# Nanobody design against a DinB-like domain-containing protein

The target is a DinB-like domain-containing protein from Actinomycetota.

Target sequence: MANPPAVLMVELVMSIDRMIQSAQSANEIQSHLVIPGEWPAQVVLGHVSQVDEQVWMPRIAQMCQALEAGEKPPSFTWWEPDATATYDRFSEMSLSEASALAMSVRTQLLSVVKDLTPEQWAATAEHDAFGHIDVSGLVIQILTHDEEHRASLI

Starting nanobody, numbered sequentially like the target: QVQLQESGGGLVQAGGSLRLSCAASGRTDLIEIMGWFRQAPGTEREFVAAIEWPDGSPYYADSVKGRFTISIDKAKNTVYLQMNSLKPEDTAVYYCAALVQLSAGKFRLYWGQGTQVTVSS

Here is the predicted structure of the unmutated complex.
């Protein structure tokens, strides 16, 4: 049974709120530390916004478009960021700017999923790491990805 | 733009019942979803129940299904959580939440102050 859309929508907002709170706490504790190989909090938030916009939202759209057209479900591969390009893009943002961006992009994702029909929530894809999934399953992966990054900030 | 006021928490023996209330005020016409979350000391806040506002279907966490009931009084802009067959594991601060669509592409999650529920064995 697919997770109810209402619960997933609340969880998407709660997840980004929790991540912003964790980023604020990390910034207050480690404001003078530069740790090689670790992203600062604003880069983590920027990265999450980038994945929402460039990965999650387009993949949801592709799954729904294939369903509507009666076409073969899409196949997805594991996506990896370019760590240096990601750092370069977001390192000069303030934490406040990165937080606002992350929330803004997440609410765009909410607008997409709010309007989905039950059939669209059940639209499917094949993922080389996640296997056979539907839109509900992809949203669960968004939440998992959020928590992985939030954990890195604690 | 939306204010949430919880009430109804307290101390109860295992097996007992409590009813939580959450009154919403302000731009309640913009609320999409109302729900209840809870947080025990040393844990993350966890989902309990949600309902699509004001005429939608309810949803429950597996741990409370069959014991808890969420409902709406539209005239009072209030959501309730009827908690029956309470267990010590239900001890937590319970928070009311409202997911609000402020405009196209803009959502915000509002929280109440929380109400303590303590279930003694």
């Amino acid at each position: 049974m697919a997770n109810p859309p209402a619960v997933l929508m609340v969880e998407l907002v709660m997840s980004i709120d929790r991540m912003i709170q964790s980023a604020q706490s990390a910034n207050e504790i480690q404001s003078h530390l530069v740790i090689p190989g670790e992203w600062p909090a604003q880069v983590v938030l920027g990265h999450v916004s980038q994945v929402d916009e460039q990965v999650w939202m387009p993949r949801i759209a592709q799954m729904c478009q294939a369903l509507e057209a009666g076409e073969k479900p899409p196949s997805f591969t594991w996506w990896e960021p370019d760590a240096t390009a990601t750092y370069d893009r977001f390192s000069e943002m303030s934490l406040s700017e990165a937080s606002a961006l992350a929330m803004s992009v997440r609410t765009q994702l909410l607008s997409v999923v709010k309007d989905l029909t039950p059939e669209q929530w059940a639209a499917t894809a094949e993922h080389d790491a996640f296997g056979h999934i539907d839109v509900s399953g992809l949203v669960i992966q968004i939440l998992t990805h959020d928590e992985e990054h939030r954990a890195s900030l604690i | 733009q939306v204010q949430l006021q919880e009430s109804g928490g307290g101390l109860v023996q295992a097996g007992g019942s409590l009813r939580l209330s959450c009154a919403a005020s302000g731009r309640t016409d913009l609320i999409e979803i109302m729900g209840w979350f809870r947080q025990a000391p040393g844990t993350e806040r966890e989902f309990v129940a949600a309902i699509e506002w004001p005429d939608g279907s309810p949803y429950y966490a597996d741990s409370v299904k069959g014991r808890f009931t969420i409902s709406i009084d539209k005239a009072k802009n209030t959501v309730y959580l009827q908690m029956n067959s309470l267990k010590p594991e239900d001890t937590a601060v319970y928070y009311c939440a409202a997911l609000v669509q402020l405009s196209a592409g803009k959502f915000r999650l509002y929280w109440g102050q929380g109400t303590q529920v303590t279930v003694s064995s």

All structures and effects on binding described here come from computation, not from experiment.

## Trial 1: alanine 104 to lysine and phenylalanine 107 to tryptophan

With these two changes in the nanobody's CDR3, predicted binding is stronger, and the variant becomes the parent sequence. Phe107 lies against the target's helical residues Thr107, Leu110, Ser111 and Lys114. The larger tryptophan reaches Met9 as well and forms a hydrogen bond to Ser111, while Lys104, like the alanine, only grazes Ser111. Tryptophan looks the likelier contributor, but this trial cannot separate the two.

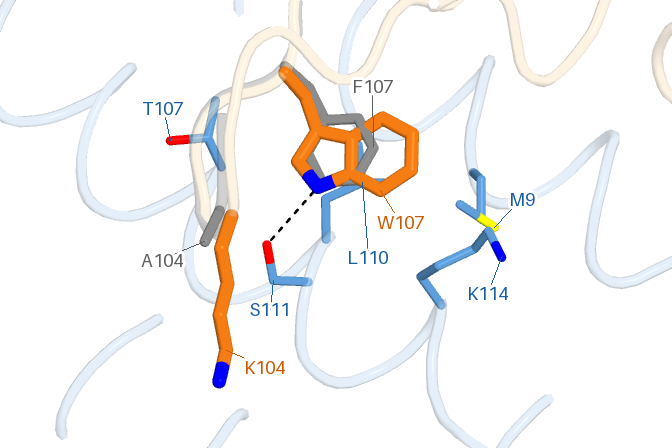
Alanine 104 to lysine and phenylalanine 107 to tryptophan, with old side chains in gray, new ones in orange, and target Met9, Thr107, Leu110, Ser111 and Lys114 in blue. Only one of the repeated predictions is pictured each time, with dashes for its possible hydrogen bonds; some don't hold up in repeat predictions, and the text doesn't count them.

## Trial 2: glutamate 32 to tryptophan and tryptophan 107 to glutamine

Predicted binding is much weaker with this pair, and the parent sequence stays. The changes remove both CDR1's salt bridge to target Lys114 and the large CDR3 ring that rests against the same lysine. The complex cannot be modelled reliably, and either loss could be responsible.

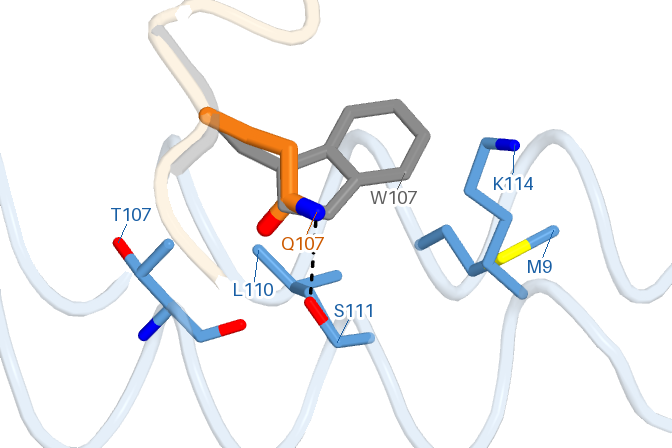
Tryptophan 107 to glutamine, beside target Met9, Thr107, Leu110, Ser111 and Lys114.

## Trial 3: tryptophan 107 to glutamine

Made alone, this change also leaves predicted binding much weaker, so it is dropped. Glu32 is intact, yet there is still no dependable placement for the nanobody. Glutamine can donate hydrogen bonds, but it lacks a broad ring to cover target Met9 and Leu110, which suggests that packing is central at this position.

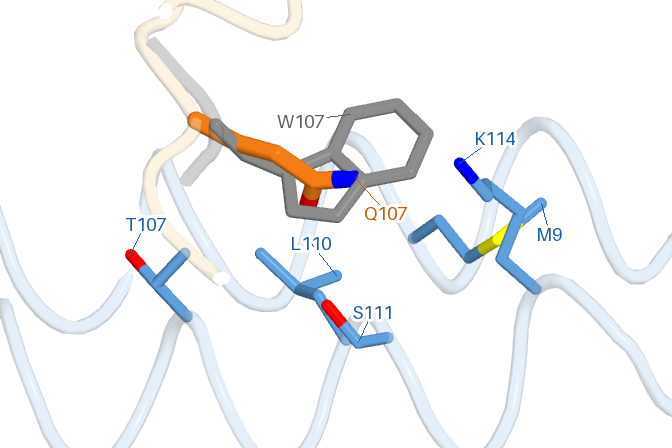
Tryptophan 107 to glutamine, with target Met9, Thr107, Leu110, Ser111 and Lys114.

## Trial 4: isoleucine 33 to phenylalanine

This CDR1 change gives weaker predicted binding and is not kept. Ile33 touches target Ala6, and phenylalanine touches both Ala6 and Met9. The added contact does not explain the decline; perhaps a flat, rigid ring fits this helix surface less well than a compact aliphatic chain.

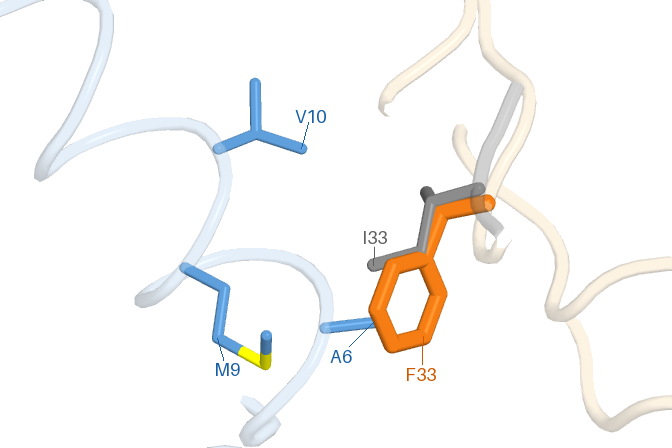
Isoleucine 33 to phenylalanine, near target Ala6, Met9 and Val10.

## Trial 5: isoleucine 33 to asparagine

Asparagine makes predicted binding much weaker, and the parent sequence is unchanged. A polar amide replaces the hydrocarbon beside target Ala6, whose methyl group offers no hydrogen bond. That mismatch is a plausible cause, although the modelled complex is too uncertain to show new contacts.

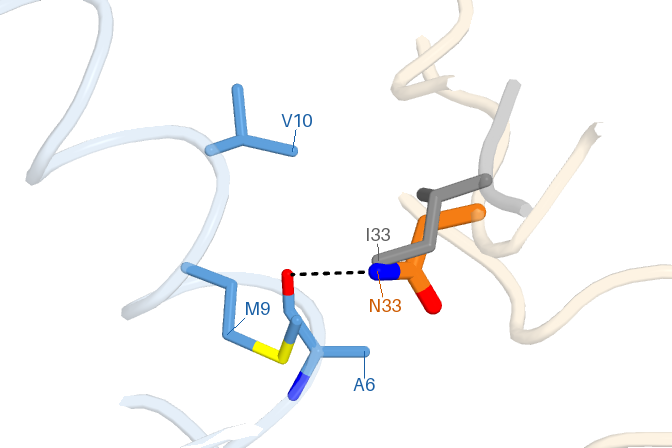
Isoleucine 33 to asparagine, near target Ala6, Met9 and Val10.

## Trial 6: leucine 109 to threonine

Predicted binding becomes much weaker, so leucine stays. From CDR3, Leu109 covers a nonpolar patch of target helix formed by Val10, Val13 and Met14. No trustworthy arrangement emerges with threonine, which is shorter, polar and branched next to the backbone. Any of these properties could spoil the fit.

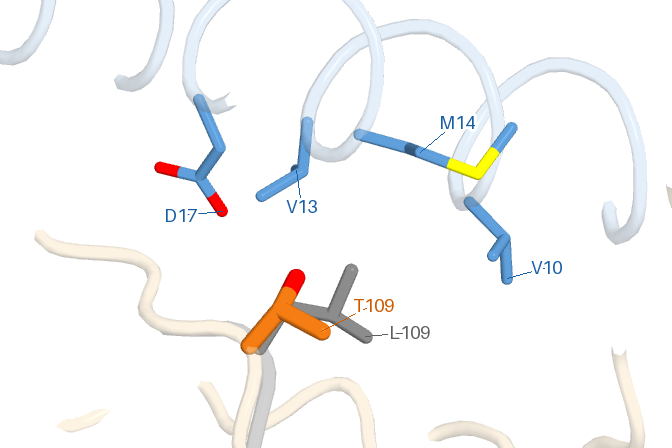
Leucine 109 to threonine, facing target Val10, Val13, Met14 and Asp17.

## Trial 7: lysine 106 to valine

Valine at this CDR3 position yields stronger predicted binding and joins the parent sequence. Lys106 only brushes target Thr107 and Ser111, and valine only brushes Thr107, so direct contacts do not account for the gain. A less flexible residue or the loss of a positive charge may suit the loop.

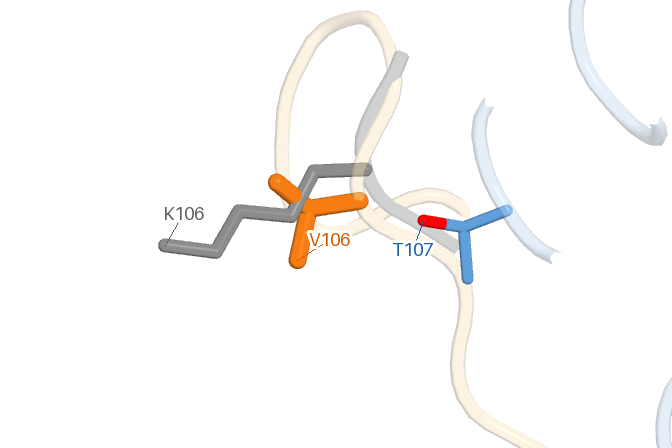
Lysine 106 to valine, next to target Thr107.

## Trial 8: isoleucine 33 to aspartate

The result is much weaker predicted binding, and the change is discarded. In the current parent sequence, Ile33 sits against target Ala6 and Val10. Aspartate gives no reliable complex, probably because a charge is costly to bury there. With asparagine and phenylalanine also behind isoleucine, the site appears to need both nonpolar character and modest size.

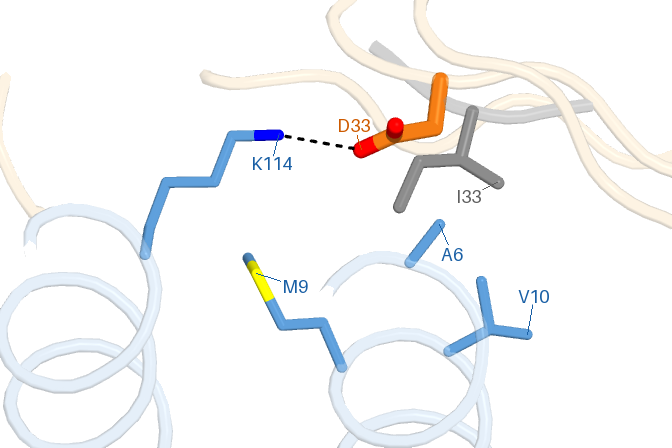
Isoleucine 33 to aspartate, with target Ala6, Met9, Val10 and Lys114.

## Trial 9: tyrosine 59 to valine

Predicted binding is weaker after this CDR2 change, so tyrosine remains. Its ring spans target Pro4, in a loop, and Ala6 and Val7, in the adjoining helix. Valine keeps Pro4 and Val7 but loses Ala6. Although the nanobody's Ile33 gains a contact with target Met9, this apparently does not replace the ring's coverage.

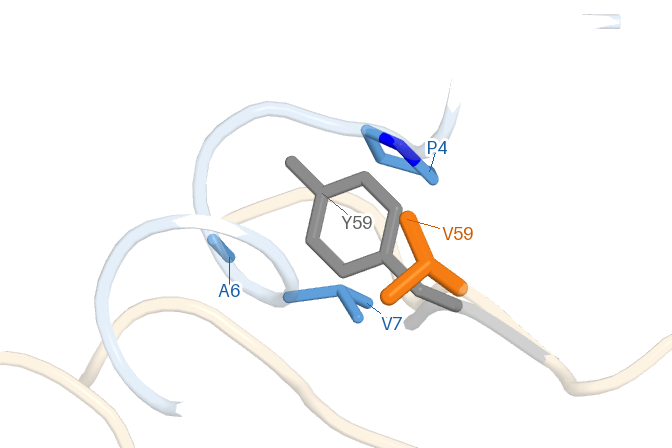
Tyrosine 59 to valine, against target Pro4, Ala6 and Val7.

## Trial 10: leucine 109 to isoleucine

This change makes predicted binding much weaker and is set aside. Where leucine contacts target Val10, Val13 and Met14, isoleucine retains only Val13. The two residues have the same size and similar hydrophobicity, so shape is the likely issue. Isoleucine, like threonine, branches at the first side-chain carbon, whereas leucine branches farther out.

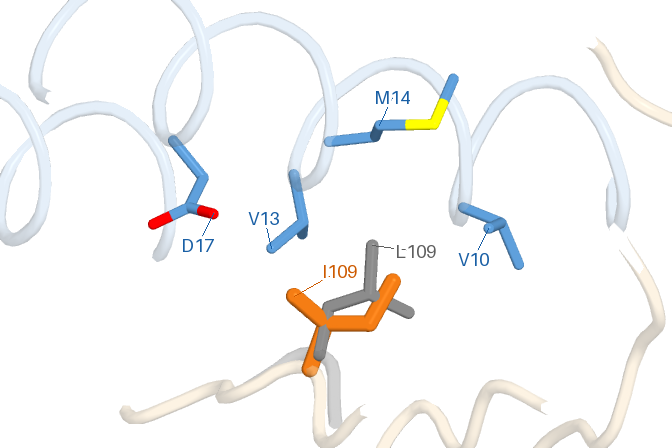
Leucine 109 to isoleucine, facing target Val10, Val13, Met14 and Asp17.

## Trial 11: glycine 105 to aspartate

Predicted binding is much stronger, and this CDR3 change enters the parent sequence. Gly105 makes a backbone hydrogen bond to target Thr107. Aspartate preserves it, rests against Gln108 and adds a hydrogen bond to Ser111. Nearby, the nanobody's Gln101 gains a hydrogen bond to target Lys114, and its Lys104 gains a backbone one to Ser111. A short hydrogen-bond acceptor seems well matched to this polar stretch of helix, and may help settle the surrounding loop.

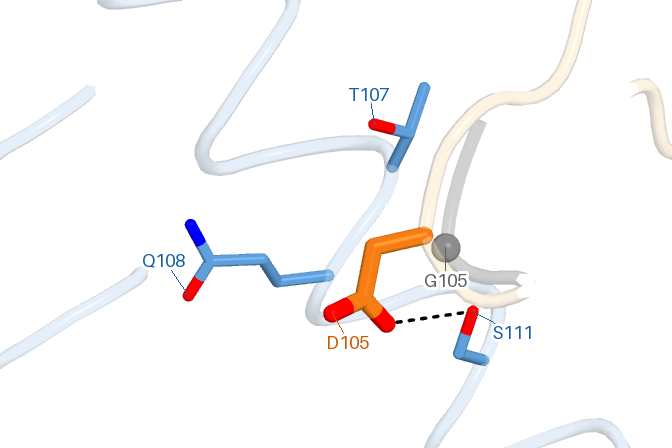
Glycine 105 to aspartate, beside target Thr107, Gln108 and Ser111.

## Trial 12: valine 100 to alanine and serine 103 to alanine

Together these changes leave predicted binding about the same, and the parent sequence is retained. Both positions are in CDR3, but neither touches the target consistently before or after, which probably explains the tolerance.

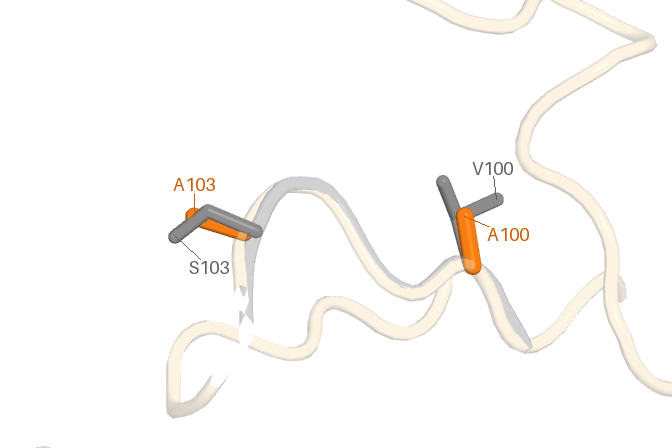
Valine 100 to alanine and serine 103 to alanine, with no target residue close enough to draw.

## Trial 13: glutamate 32 to alanine and leucine 109 to valine

Much weaker predicted binding follows, and neither change is kept. Ala32 cannot form the salt bridge to target Lys114, and Val109 holds only Val13, losing Val10 and Met14. Elsewhere, the nanobody's Leu99 loses contact with target Val13, Gln101 with Lys114, and Asp105 with Gln108. Its Glu44 also comes near the like-charged target Glu147. Valine repeats the contact pattern of isoleucine, but the effect cannot be assigned to either change alone.

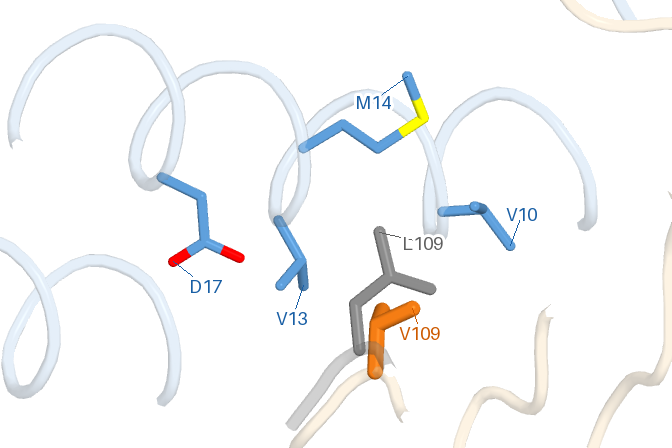
Leucine 109 to valine, facing target Val10, Val13, Met14 and Asp17.

## Trial 14: proline 54 to tyrosine

Predicted binding is essentially unchanged, so proline stays. Neither residue at this CDR2 position makes lasting contact with the target. The nanobody's Glu52 now touches target Ala6, without evident benefit.

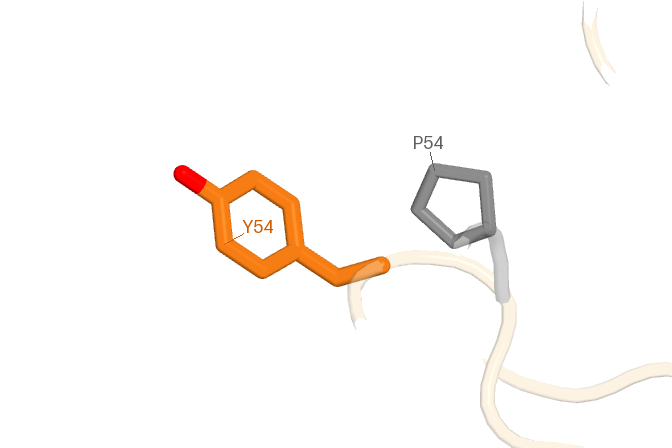
Proline 54 to tyrosine, with no target residue close enough to draw.

## Trial 15: leucine 30 to serine

This CDR1 change makes little difference to predicted binding and is not carried forward. Neither leucine nor serine engages the target steadily. The nanobody's Tyr59 loses contact with target Val7 and its Glu44 approaches target Glu147, with no clear net cost.

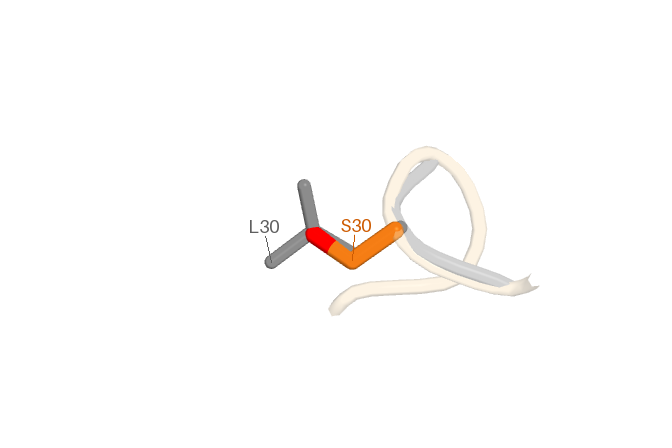
Leucine 30 to serine, with no target residue close enough to draw.

## The resulting nanobody

The best design comes from trial 11 and carries Lys104, Asp105, Val106 and Trp107, all in CDR3. Its predicted binding is much stronger than that of the starting nanobody, and its interface is modelled with confidence.

Final sequence: QVQLQESGGGLVQAGGSLRLSCAASGRTDLIEIMGWFRQAPGTEREFVAAIEWPDGSPYYADSVKGRFTISIDKAKNTVYLQMNSLKPEDTAVYYCAALVQLSKDVWRLYWGQGTQVTVSS

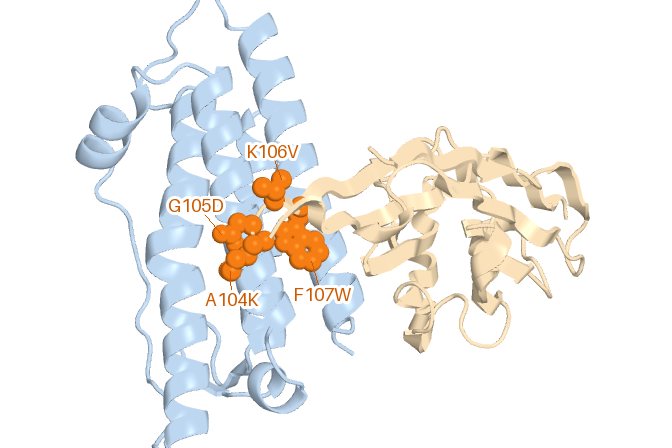
The final complex, with the target in pale blue, the nanobody in pale orange, and side chains that differ from the start as orange spheres.

## What this target wants from a binder

The predictions favor close-fitting nonpolar side chains over the target's Ala6, Val7, Met9, Val10, Val13 and Met14. On the nanobody, that means leucine at 109, a compact aliphatic residue at 33 and a broad ring such as tyrosine at 59. Leu99 and the framework residues Phe37, Phe47 and Trp111 complete this surface, though no trial varies them.

Along the target helix from Thr107 to Lys114, the predictions favor packing combined with hydrogen bonds: a large aromatic residue at nanobody position 107 and aspartate at 105, with valine preferred over lysine at 106. Salt bridges join the nanobody's Glu32 to target Lys114 and its Glu44 to Arg18 and Arg150, but their individual value is untested.

The predictions argue against polar, charged or bulky residues at nanobody position 33, early branching at 109, and giving up the rings at 59 and 107. The changes tried at 30, 54, 100 and 103, which lack steady contact with the target, make little predicted difference.